A minibinder against a Parcubacteria ribosomal subunit interface protein

The starting design is a 71-residue minibinder that rests its first and third helices against a ribosomal subunit interface protein from the Parcubacteria group.

Target: MVVDIKGTNLELTPALKKYATEKIASLVKFYPGLIQARIELERTTKHHHKGEVWRAESNISGPQHLFRAEAMANDIYAAIDAMKDELKRELQALKEKRARFVRRARRAKVGR

Starting design: NSEEEERDRLKDRLVRALARFSMAYSRGDKEEMRRQIDELKIIVRLLEALGDEDVEAFKEAVRFLEEVARQ

Binder helix 1 follows a target helix from Lys18 to Lys29 and also reaches the target's N-terminus and the adjoining strand, Met1 to Val3. Helix 3 covers target Pro32, in a loop, and Ile35, in a strand. All structures and outcomes here are computed rather than measured, with each replacement's effect inferred from a predicted interface. Each candidate is built on and compared with the reference, the best design so far.

1. V15A+S22H changes two helix 1 residues: Val15 lies against target Ala25, Ser26 and Lys29, while Ser22 hydrogen-bonds to the backbone of target Met1 and Val3. The pair is predicted to weaken binding greatly. No reliable bound arrangement emerges. Alanine may cover too little surface, or histidine may be too bulky so near the target backbone.

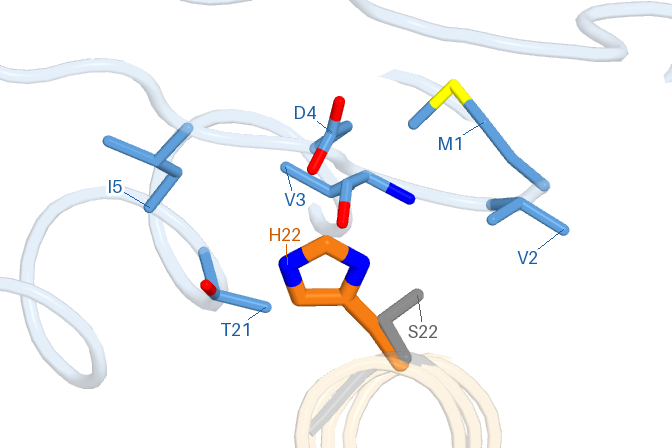
S22H laid onto the earlier design's pose, with the old side chain gray, the new one orange, and target residues, including Met1, Val3 and Thr21, blue. The close-ups each come from a single predicted structure, whose polar contacts are dashed; the description keeps to bonds found in a majority of the models.

2. F64H replaces a helix 3 phenylalanine that rests on target Ile35. It is predicted to strengthen binding greatly, and this candidate becomes the reference. His64 still meets Ile35, and binder Ala19 gains contact with target Thr21. A smaller, more polar ring may suit this site, though the contacts hardly explain so large a gain.

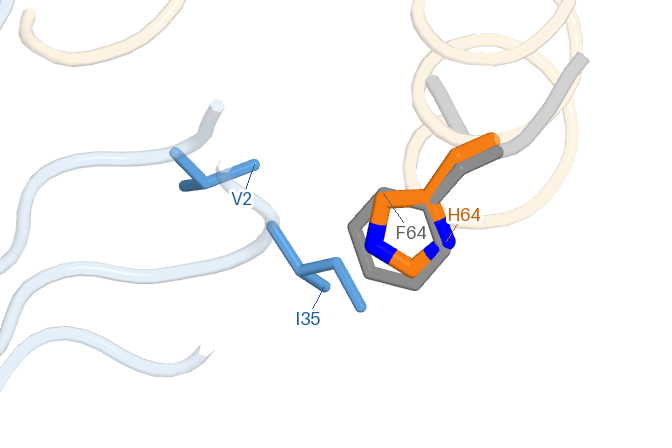
F64H beside target Val2 and Ile35.

3. Y25S+D54A alters Tyr25 in helix 1, which covers target Val2, and Asp54 in helix 3, which touches target Pro32. Predicted binding weakens sharply. Ala54 still reaches Pro32, but Ser25 has no lasting partner, and binder Ala19 loses target Thr21. Removing the ring from a hydrophobic valine is a plausible cause.

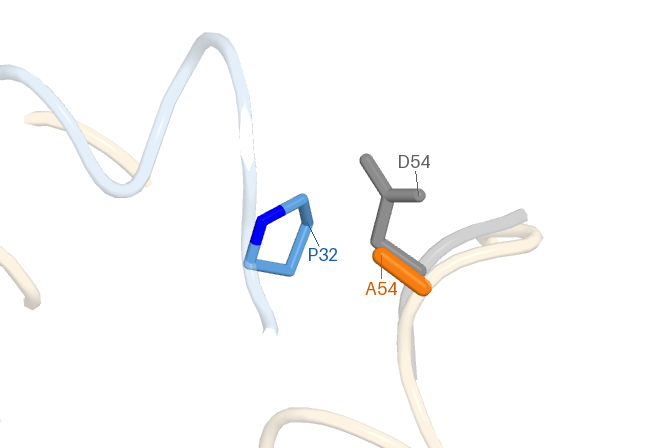
D54A beside target Pro32.

4. A57V+F58K replaces helix 3 neighbours that both sit against target Pro32. Binding is predicted to be far weaker, and the binder cannot be placed with confidence. Valine may crowd the loop, or charged lysine may be a poor substitute for an aromatic face against proline.

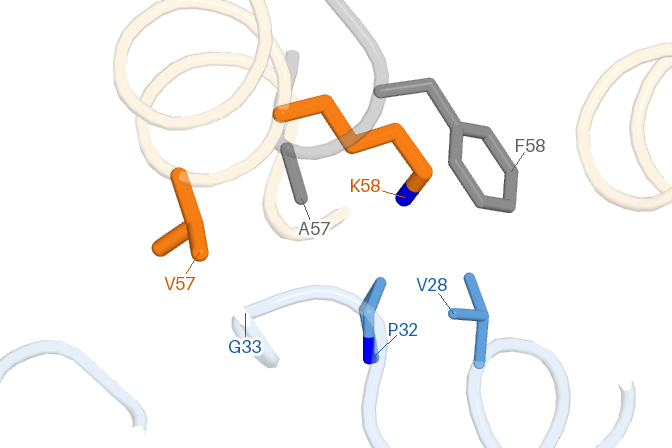
A57V+F58K with target Val28, Pro32 and Gly33.

5. D12G changes the helix 1 aspartate that forms a salt bridge with target Lys29. This alone is predicted to weaken binding substantially. Gly12 makes no consistent contact. The lost charge pair probably matters, and glycine's flexibility may also loosen the helix.

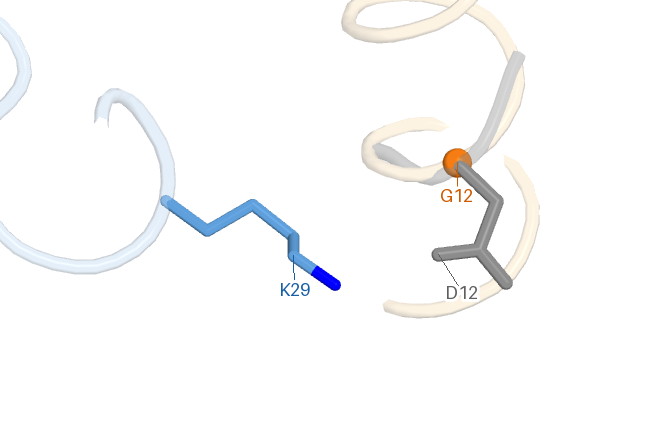
D12G opposite target Lys29.

6. L14F+V15M alters Leu14 in helix 1, which grazes target Val28, and its neighbour Val15, which meets target Ala25, Ser26 and Lys29. The prediction is much weaker binding, with no dependable placement. Either larger side chain might hold the facing helices apart.

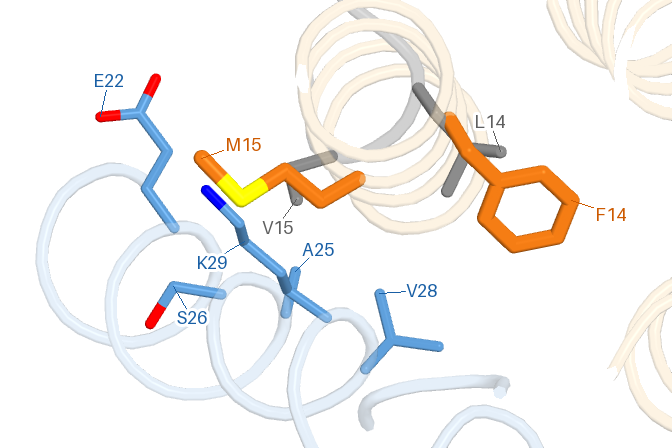
L14F+V15M with target residues including Ala25, Ser26, Val28 and Lys29.

7. S22F+F58V replaces the serine hydrogen-bonded to the backbone of target Val3 and the phenylalanine on target Pro32. Together they are predicted to weaken binding severely, leaving the complex's geometry uncertain. Phenylalanine lacks serine's hydroxyl and valine has less reach than a ring, so both sites could suffer.

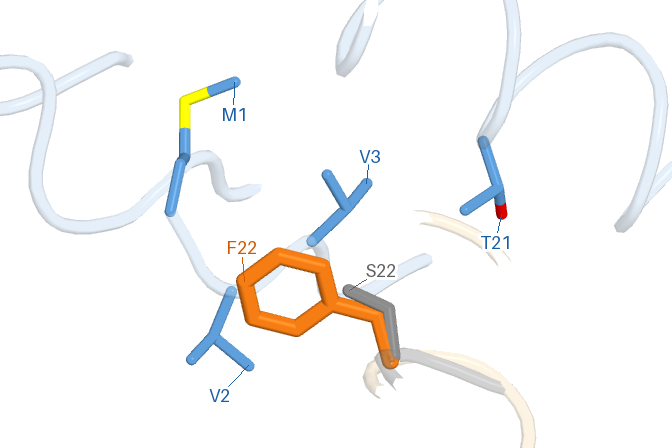
S22F overlaid on the earlier pose, near target Met1, Val2, Val3 and Thr21.

8. Y25A+L65S shortens Tyr25, which lies on target Val2, and Leu65 in helix 3, which brushes target Met1 and Val2. A large weakening of binding is predicted. Ala25 has no stable contact and Ser65 only skims Val2. Elsewhere, binder Met23 picks up target Lys17 and Thr21, while Ala19 loses Thr21. As in candidate 3, uncovering Val2 is a likely cost.

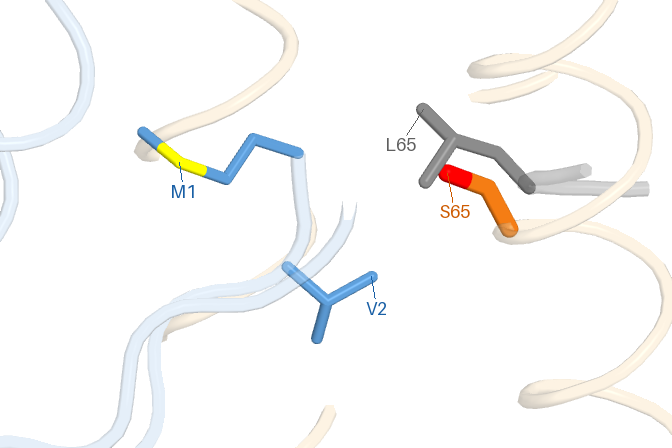
L65S near target Met1 and Val2.

9. L18W enlarges the helix 1 leucine that sits on target Val28. Modelled binding weakens greatly. Trp18 keeps Val28 and adds target Met1, but binder Ser22 shifts its backbone hydrogen bond from target Val3 to Met1, and target Thr21 meets binder Met23 instead of Ala19. The bulky ring seems to gain contact by disturbing the surrounding fit.

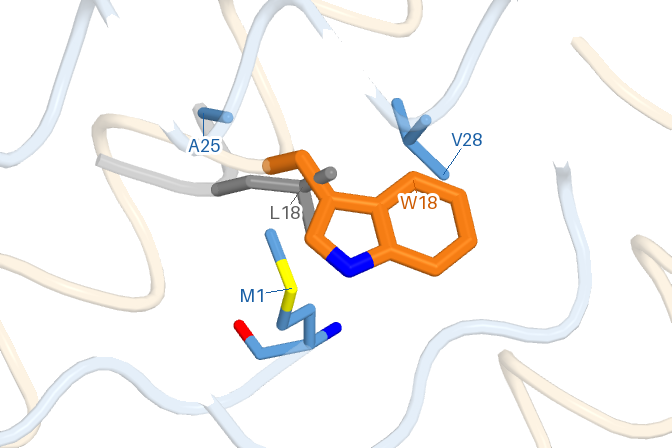
L18W among target Met1, Ala25 and Val28.

10. D54F+F58S changes Asp54 and Phe58, both in contact with target Pro32. This candidate is predicted to bind far more weakly, and its position on the target is unresolved. A ring at position 54 apparently cannot stand in for the one removed a helical turn away, and may itself fit badly.

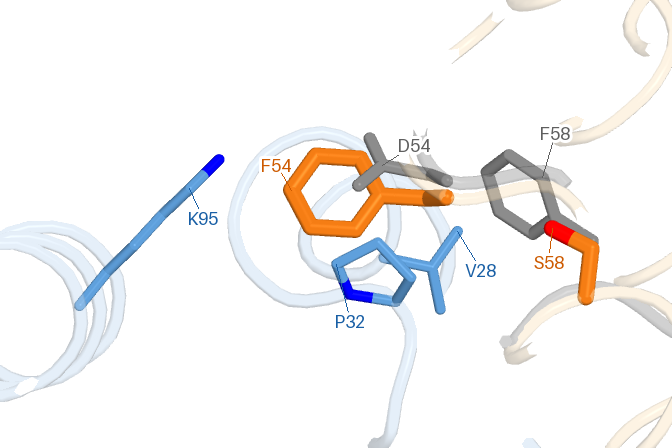
D54F+F58S superimposed on the earlier pose, with target Val28, Pro32 and Lys95.

11. V15N+D54P replaces the valine facing target Ala25, Ser26 and Lys29 and the aspartate beside target Pro32. Predicted binding falls steeply, with no trustworthy arrangement to inspect. Asparagine may bury an unsatisfied polar group, while proline may distort helix 3.

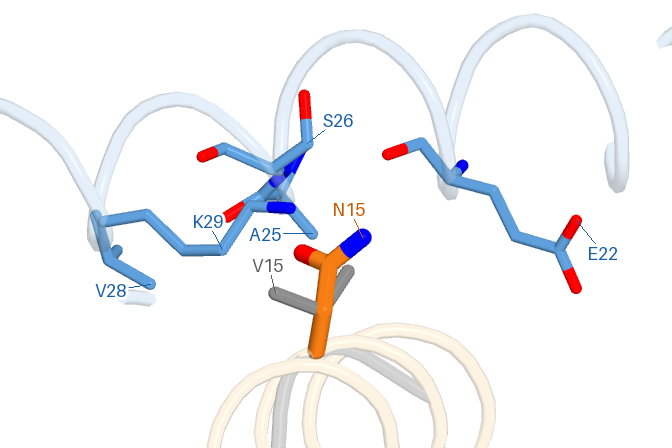
V15N laid onto the earlier pose, facing target residues including Ala25, Ser26 and Lys29.

12. A19V+A61I enlarges Ala19 in helix 1, which touches target Thr21 and Glu22, and Ala61 in helix 3, which has no regular partner. The pair is predicted to strengthen binding, and both replacements join F64H in the reference. Val19 keeps the same partners, while Ile61 lightly touches target Met1, Val28, Pro32, Leu34 and Ile35. Binder Asp8 gains a salt bridge to target Lys29, Met23 reaches target Lys17, and Tyr25 reaches target Asp4. Isoleucine may fill a hydrophobic gap, although neither replacement is tested alone.

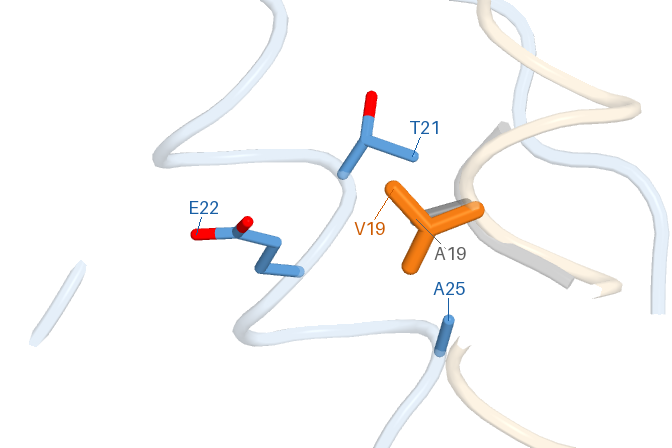
A19V beside target Thr21, Glu22 and Ala25.

13. V19L+F58Y alters Val19, on target Thr21 and Glu22, and Phe58, now on target Val28 as well as Pro32. Binding is predicted to weaken. Both new residues retain those partners, and Leu19 adds target Lys18, so the contacts do not explain the decline. Leucine's shape or tyrosine's hydroxyl may fit less comfortably.

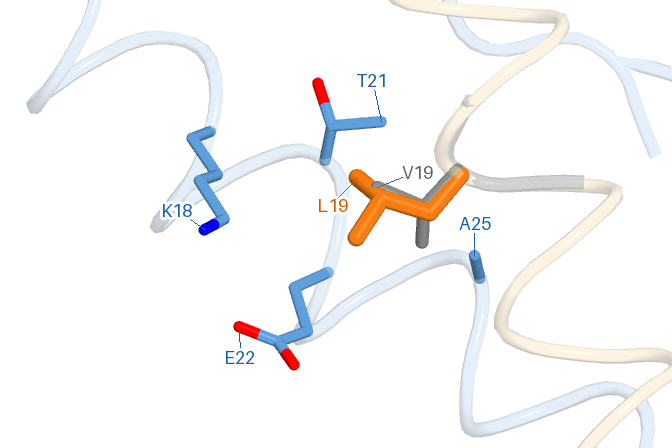
V19L with target Lys18, Thr21, Glu22 and Ala25.

14. Y25V+I61V trims Tyr25, which spans target Val2 and Asp4, and Ile61, which skims the hydrophobic patch around target Val28. Weaker binding is predicted. Val25 only grazes Val2, and both Val61 and binder Phe58 are out of touch with Val28. The shorter side chains probably leave the interface less well filled.

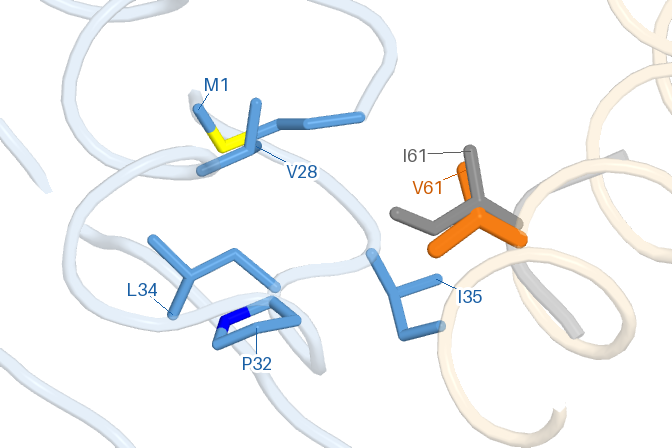
I61V among target Met1, Val28, Pro32, Leu34 and Ile35.

15. L18R puts arginine in place of the leucine on target Val28. It is predicted to weaken binding greatly, and no convincing bound structure results. A long, charged side chain probably suits this nonpolar site poorly. Taken with L18W, this suggests that both size and hydrophobicity matter here.

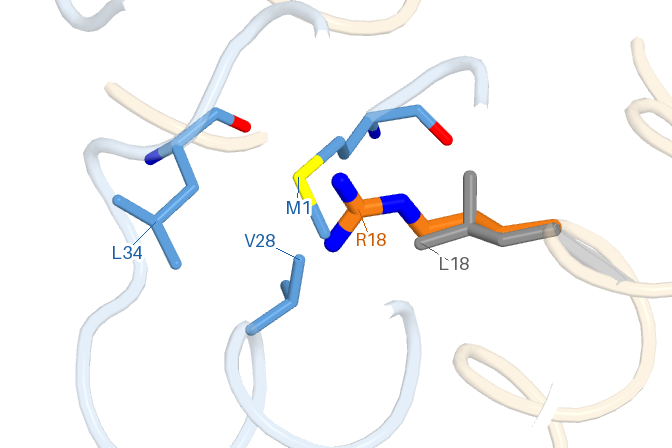
L18R overlaid on the earlier pose, near target Met1, Val28 and Leu34.

16. D12E+L14Y lengthens the aspartate paired with target Lys29 and replaces the leucine that brushes target Val28. The combination is predicted to weaken binding. Glu12 keeps the salt bridge and also lies along Lys29, while Tyr14 settles against Val28. These contacts offer no clear explanation, though the extra bulk may strain the fit.

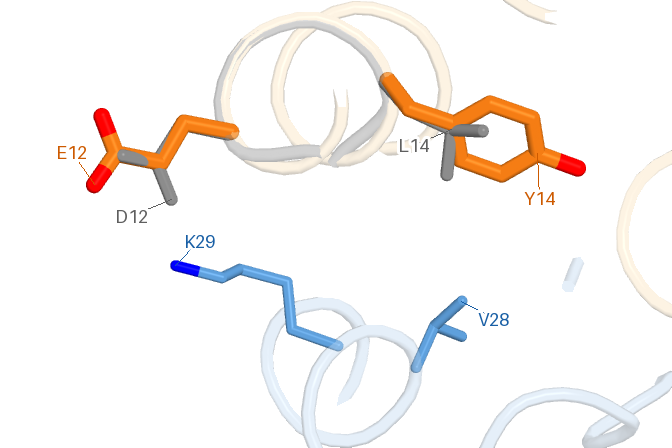
D12E+L14Y beside target Val28 and Lys29.

The best design overall is candidate 12, which carries A19V+A61I+F64H. Its interface is modelled with confidence, and it is predicted to bind far more strongly than the starting design.

Final design: NSEEEERDRLKDRLVRALVRFSMAYSRGDKEEMRRQIDELKIIVRLLEALGDEDVEAFKEIVRHLEEVARQ

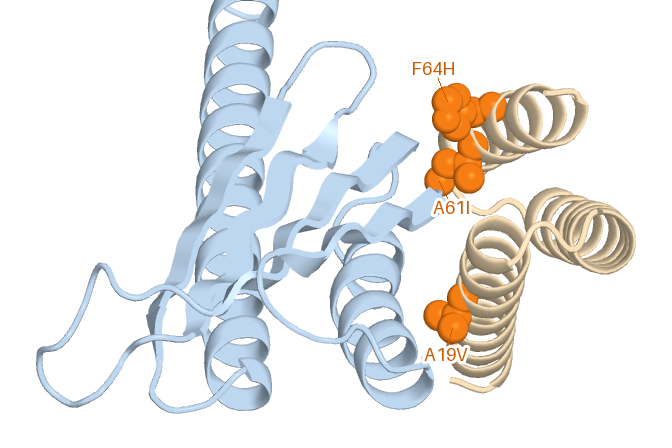
The final complex, with the target pale blue, the binder pale orange and the side chains changed by A19V+A61I+F64H as orange spheres.

Along the target helix, the predictions favor acidic binder residues opposite Lys29, particularly Asp12, accompanied by Asp8. They also favor moderately sized hydrophobic side chains: Val15 against target Ala25 and Ser26, Leu18 on Val28, and Val19 against Thr21 and Glu22. At the target's N-terminal strand, they favor a small hydrogen-bonding Ser22 beside the Val3 backbone and an aromatic Tyr25 over Val2. On helix 3, the preferred set is Phe58 against target Val28 and Pro32, Ile61 over the adjacent hydrophobic patch, and His64 on target Ile35.

The evidence is most direct for binder positions 12, 18 and 64, where replacements are made singly, while the other tested positions change only in pairs. The predictions argue against glycine at 12 and great bulk or positive charge at 18. More tentatively, they argue against rings at 14 or 22, departures from valine at 15, and loss of the aromatic side chains at 25 and 58.